A tryptophan in a loop of UPF0102 protein A3A96_03285, from the Parcubacteria group, marked the site studied here, together with a helix rich in lysine and arginine. The binder was an antibody Fv. All structures and effects below came from computational prediction, and real binding may differ.

Target sequence, possibly one domain of the protein: MTDKKTKWLKIRIFEKTQLLTKFMAKHNETGTIGENIATNFLIKKGFNVICRNYNRKWGELDIVAQKDKVLHFIEVKTVSRSSYGGRFEQEVNNYRPEDNMHPWKIKRLQRVIQTYLLETYKQQETDWQFDLACVFLDQEKRIAKIRFMENIIL

Starting antibody, numbered sequentially along each chain: VH: QVQLKESGPGLVAPSQSLSITCTVSGFSLDDFFVHWVRQPPGKGLEWLGMMLDFEIAVYNSALKSRLSISKDNSKSQVFLKMNSLQTDDTAMYYCASEDPDSPEDGNYWGQGTSVTVSS VL: DIVMTQSPSSLAMSVGQKVTMNCKSSQSLPITRSRGQGRAWYQQKPGQSPKLLIYFLSNLRSGVPDRFIGSGSGTDFTLTISSVEAEDLADYFCQQMYGLRNTFGGGTKVEIK

A model of the two together, with the target as the first chain:
């Protein structure tokens, strides 16, 4: 059973301008509003964000961060609606993280986490855990909530 | 069409080193993983390791100190080296592919190469 | 690495009989939501290279007959051949993947009487 933590964040909508098409081809594109919100949440909670969008053909890591000498691999899931209306709290609390963790996803996460550890820490033992940040975005009200679930066993 | 073919020395003396080459076609070594597996006569399969990319290979923990896996993308070849051979290293040695983007596709095996370790 | 114990080591069956073989991992894998990730079965017919039958515990590879059934929970997983045929004469191996590492079971030799 995972521990659930929900935090309210006020978001600032990105300023104008149309994105150029050249960004669509980049494998390192990390520009989702949800990931930026999760990153800011982690920084405010005292995490040191090491990298974002670590990518291999066999998997990707959304956010890699460290806190209290523990390495955190954080998957970001954004649930965006034009409006949640008055049901925002209910929708956040009723979200089922198992819907995001299919066997294929777990296999890819396990492999890419081990890849990161080998590349970055070689043979050293490192305390690490996998977390899920679910970002619930209400576009009309321009607000977000995060449900941060720590130490999900893969 | 995907094909893998192992090429090895056949006979090797104890305490010597084994070198086997897996030559692949029909896929890029940048896209697929290549595994090494051995099978002693009349026995089961033993996973030896796999090549991920140029700088990363993973080995069976029990054999790690004796194994080295490398590749040459320009030749479409993956190499297995095993040091300090003993007679119980006698086996059929296979290379096998894996497509990391597919849960079921890309699993192809070479026909194997027989290696005998004997004086 | 994880040790896989496969049983039985051999069995002989008549055509049409049900064949069951089991694999047990040596340690509780950190499996949170799916017990199937990284679990596979291979068939090796005499004189041939191994071929993948089942991936993710219970999913048949394309072209594999539906008489092959993968199942399991916890540290245990099972291959069942619901009605064995003469062409099923082979050695069968379970495989467990975790992260970047792999382990095969010791194998089960299936003979047809």

At the start, heavy-chain F33, L52 and P100 lay against that tryptophan, target W58. Heavy-chain E98 and D101 formed salt bridges with the target helix, at K107, R111 and R108, while light-chain F56 covered target P103, W104 and K107. Each mutant was built on the best design so far, called the reference, and compared with it.

With heavy-chain F33H + light-chain F56L, the antibody was predicted to bind worse. The pose changed, and neither new side chain kept the contacts of the phenylalanine it replaced, in CDR-H1 and CDR-L2 respectively. Losing aromatic surface probably mattered, but this mutant could not show at which position. The starting design remained the reference.

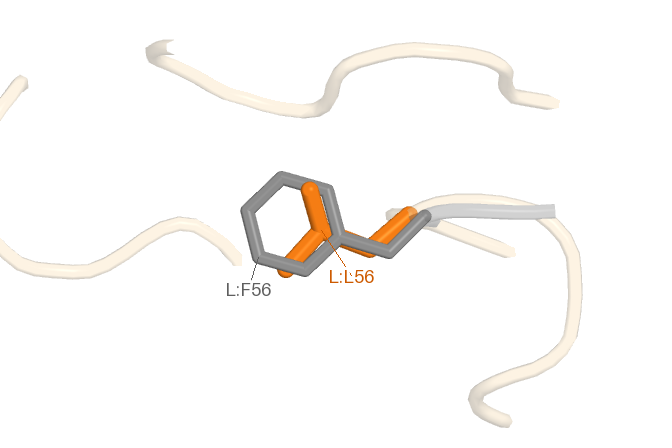
Light-chain F56L, with the old binder laid onto the new pose and no target residue near enough to draw; in the close-ups, old side chains are gray, new ones orange and target residues blue. Dashes in these pictures mark polar contacts in a single prediction; some don't hold up in repeat predictions, and the text doesn't count them.

Heavy-chain V58S + light-chain M97D raised the predicted affinity. In CDR-L3, the methionine had only grazed target K107 and R111, whereas the aspartate formed a salt bridge with K107, a natural pairing on this basic helix. The CDR-H2 serine gave up a faint contact with target L118. Elsewhere, heavy-chain D30 gained a backbone hydrogen bond to target K57, and heavy-chain D53 settled against target W58. The credit could not be divided, and both changes entered the reference.

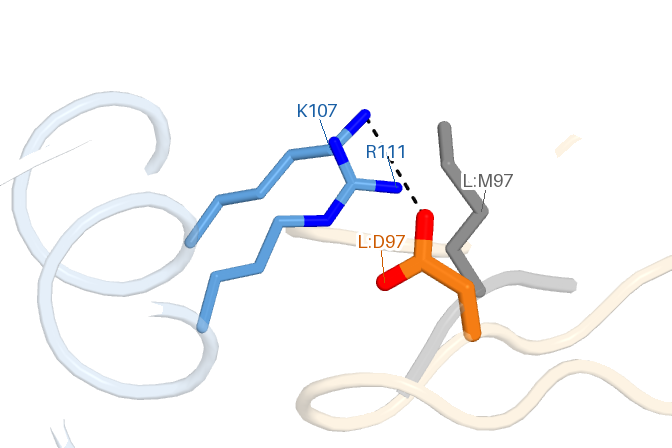
Light-chain M97D with target K107 and R111.

Against that reference, light-chain P30R + L57V was computed to be better. Neither position had been holding the target, and afterwards only the arginine brushed it, at M1. However, CDR-L1 exchanged partners: light-chain R33 now lay against target W128 and made a backbone-to-backbone hydrogen bond with target L154, while light-chain S34 replaced T32 in hydrogen bonding to target Q110. Removing the proline may have let the loop rearrange. Both changes were kept.

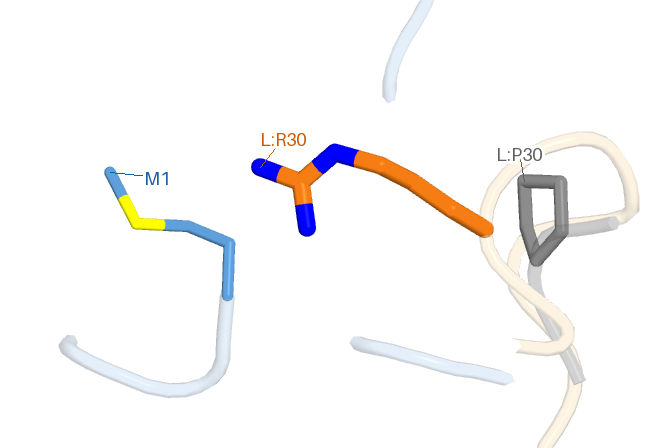
Light-chain P30R with target M1.

When light-chain S34R + G99S was made, predicted binding became far worse. The hydrogen bond from position 34 to target Q110 disappeared, as did the one from the CDR-L3 glycine backbone to target R111. The pose shifted, and heavy-chain L52 and I56 left target W58. An arginine could be unwelcome near a basic helix, and a serine might not fit where glycine had. Neither was retained.

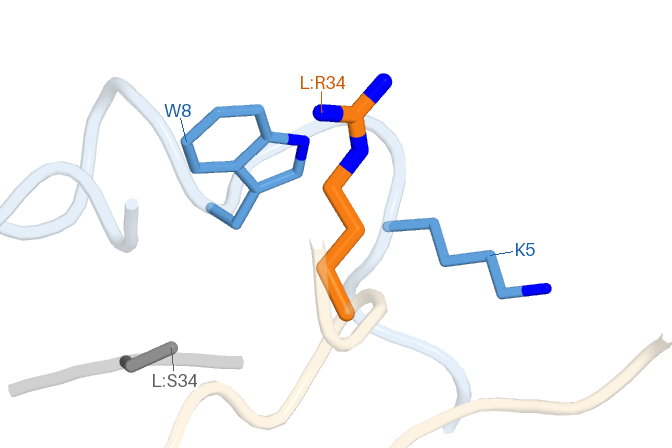
Light-chain S34R with target K5 and W8, the old binder laid onto the new pose.

The effect of heavy-chain P100I + light-chain S34L + G38L was a rise in modelled affinity. The CDR-H3 isoleucine preserved the backbone hydrogen bond to target R108 and added packing against target K57 and W58. In CDR-L1, L34 traded a hydrogen bond for packing against target Q110, and L38 reached target I106 and K107, which glycine had not. Added nonpolar contact plausibly explained the gain, since even lysine offers a long hydrocarbon stem. All three changes were carried forward.

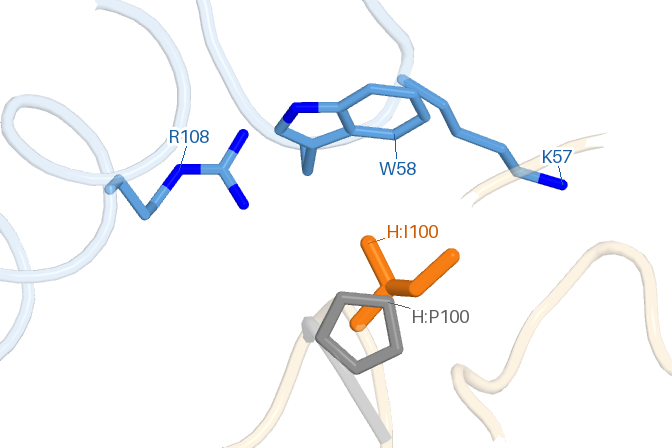
Heavy-chain P100I with target K57, W58 and R108.

Compared with this new reference, heavy-chain D53G + light-chain G99S came out worse in the prediction. The CDR-H2 glycine kept little of the aspartate's contact with target W58. The serine again lost the backbone hydrogen bond to target R111, and nearby light-chain D97 lost its salt bridge with target K107. The recurrence suggested that CDR-L3 depended on its glycine, and the mutant was dropped.

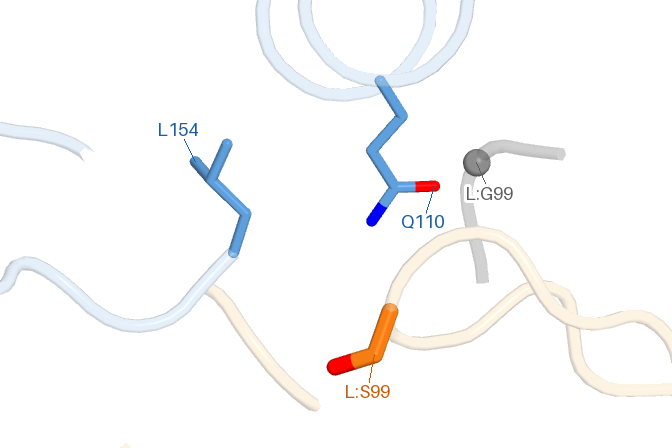
Light-chain G99S with target Q110 and L154, the old binder laid onto the new pose.

Given heavy-chain I56L + E104F + light-chain G99S, the antibody was expected to bind far worse. The CDR-H2 leucine stayed beside target E119 but exchanged W58 for L118, and the CDR-H3 phenylalanine reached target K107, which the glutamate had not. Once more the serine lacked the bond to target R111. The pose shifted and heavy-chain L52 also left target W58, so the new contacts apparently failed to repay the losses. The reference stood.

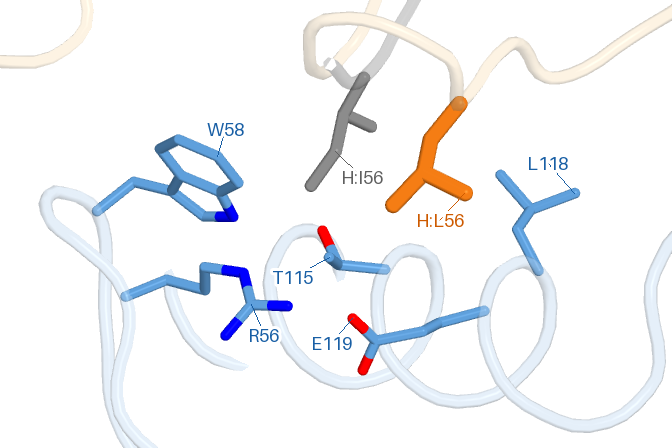
Heavy-chain I56L with target R56, W58, T115, L118 and E119.

Heavy-chain D53G + E104F left the predicted affinity about unchanged. The glycine loosened the contact with target W58, and the phenylalanine only skimmed target K107. This mutant was not adopted, but it was informative: both changes had appeared in poorer mutants alongside light-chain G99S, so their harmlessness here pointed toward the serine.

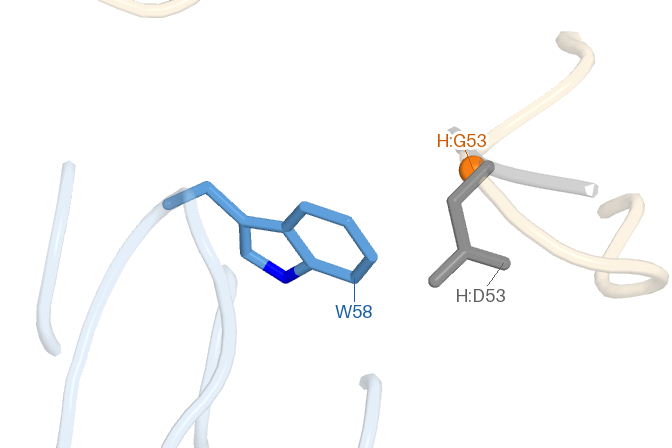
Heavy-chain D53G with target W58.

Relative to the reference, heavy-chain F33Y + light-chain G99T + L100H was predicted to be far worse. The complex could not be modelled reliably, so new contacts could not be read. All three original residues had engaged target R111, with the phenylalanine also meeting W58 and the leucine Q114 and L118. Disturbing that cluster may have been too much, though no single change could be blamed. None was kept.

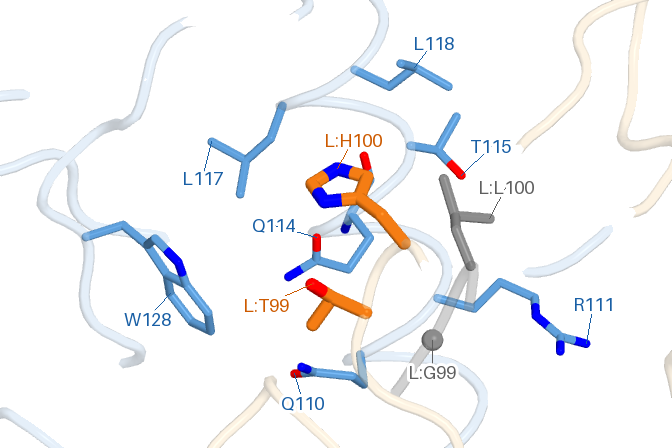
Light-chain L100H + G99T, laid onto the earlier design's pose, with target Q110, R111, Q114, T115, L117, L118 and W128.

With heavy-chain D99G + light-chain Y98P, the antibody was modelled to bind about equally well. Heavy-chain position 99 had no lasting target contact either way, and the CDR-L3 proline, like the tyrosine, only brushed target Q110 and Q114. Light-chain D97 lost its salt bridge with target K107 at no evident cost, suggesting that this bridge was dispensable. The reference did not change.

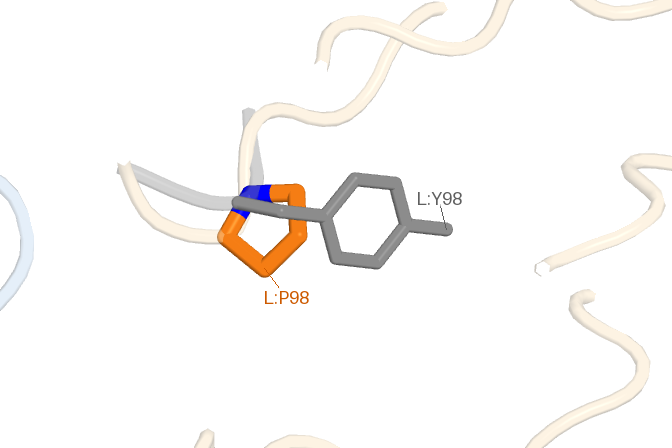
Light-chain Y98P, with no target residue near enough to draw.

Heavy-chain F33L + L52A + light-chain L38F sharply lowered the predicted affinity. Both smaller heavy-chain residues still met target W58, but position 33 no longer reached target R111. The light-chain phenylalanine spread beyond target I106 and K107 to P103 and Q110. Meanwhile, heavy-chain D31 lost its salt bridge with target K57, and heavy-chain I100 its backbone bond to target R108. Thinner packing around the tryptophan, or crowding at the helix, could have been responsible. The mutant was set aside.

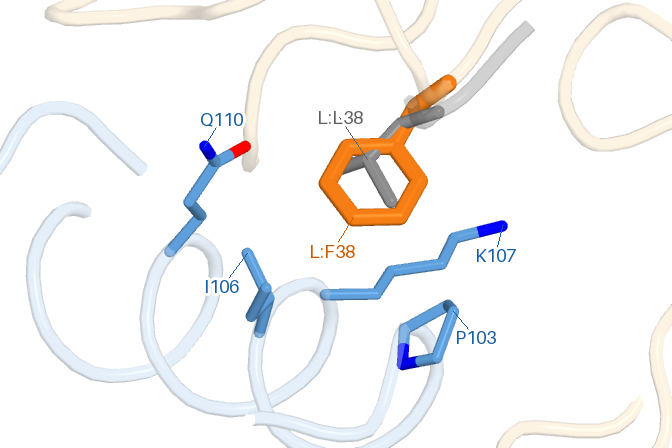
Light-chain L38F with target P103, I106, K107 and Q110.

Set beside the reference, heavy-chain D53Y + light-chain D97S was computed to be roughly equivalent. The tyrosine rested against target W58, as the aspartate had. The serine gave up salt bridges with target K107 and R111, and CDR-L1 lost some contacts while gaining others. Either the effects offset each other or neither side chain was essential. The reference was retained.

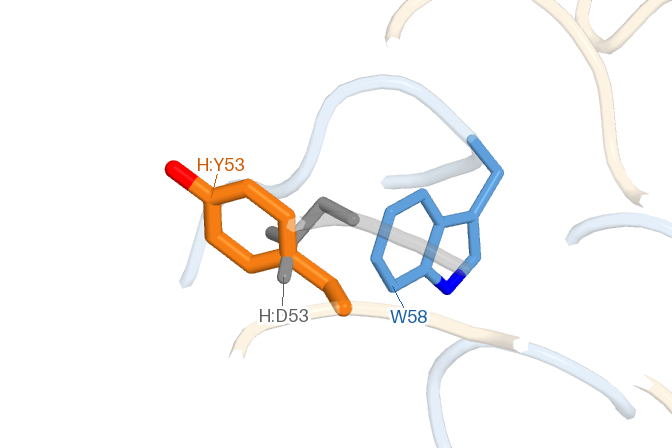
Heavy-chain D53Y with target W58.

When heavy-chain D30T + light-chain L34G was made, predicted binding stayed about the same. The CDR-H1 threonine kept the hydrogen bond to target K57, as expected of a backbone contact. The glycine lost most of the leucine's packing against target Q110, but light-chain L38 picked up that residue. The leucine at 34 therefore seemed replaceable, though neither change was taken forward.

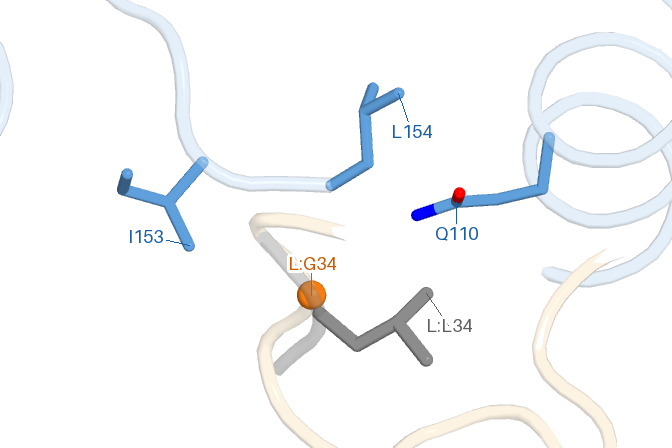
Light-chain L34G with target Q110, I153 and L154.

Heavy-chain F33H + F54N had little effect on modelled affinity. The histidine ring kept the contacts with target W58 and R111 and added a hydrogen bond to R111, while position 54 in CDR-H2 stayed out of contact. This cast suspicion on light-chain F56L in the first mutant, although the surrounding sequence had since changed. The reference again stood.

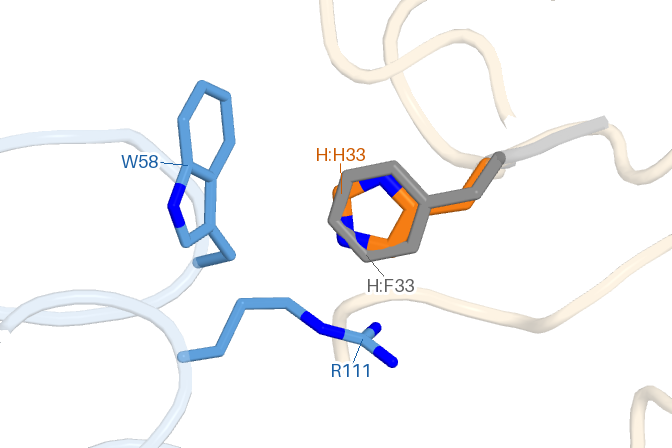
Heavy-chain F33H with target W58 and R111.

The best design thus carried heavy-chain V58S + P100I and light-chain P30R + S34L + G38L + L57V + M97D. It was predicted to bind far better than the starting antibody, with a confidently modelled interface.

Final sequence: VH: QVQLKESGPGLVAPSQSLSITCTVSGFSLDDFFVHWVRQPPGKGLEWLGMMLDFEIASYNSALKSRLSISKDNSKSQVFLKMNSLQTDDTAMYYCASEDIDSPEDGNYWGQGTSVTVSS VL: DIVMTQSPSSLAMSVGQKVTMNCKSSQSLRITRLRGQLRAWYQQKPGQSPKLLIYFVSNLRSGVPDRFIGSGSGTDFTLTISSVEAEDLADYFCQQDYGLRNTFGGGTKVEIK

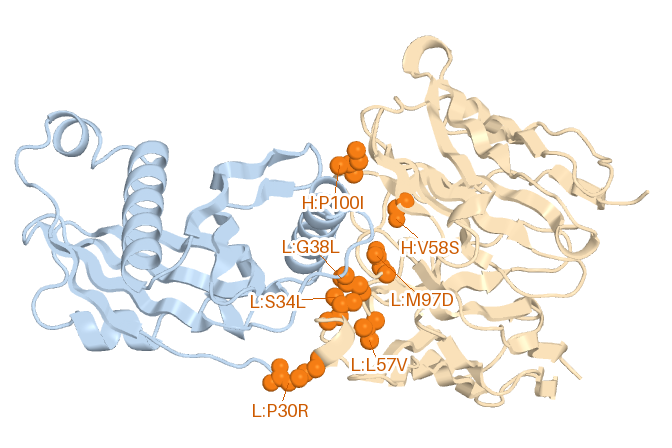
The whole final complex, with the target pale blue, the binder pale orange and side chains that differ from the start as orange spheres.

Overall, the predictions favored enclosing target W58 with substantial nonpolar side chains: heavy-chain L52, I56 and I100, and a flat ring at heavy-chain 33, phenylalanine or histidine, that also reached target R111. Along the basic helix, they favored a mixture of charge and packing. Heavy-chain E98 and D101 paired with target K107, R111 and R108, although neither was varied, and the extra acid at light-chain 97 appeared optional. Light-chain F56, L38 and L100 covered the helix from target P103 to L118, while light-chain R33 and R35 held the target's C-terminal end, partly through backbone bonds.

The clearest thing to avoid was replacing light-chain G99, since every mutant that did so was predicted to bind worse. Shrinking heavy-chain 33 and 52 together, removing the light-chain F56 ring and putting arginine at light-chain 34 also looked risky, though each was seen only alongside other changes. Heavy-chain positions 30, 53, 54 and 99 and light-chain 98 appeared tolerant.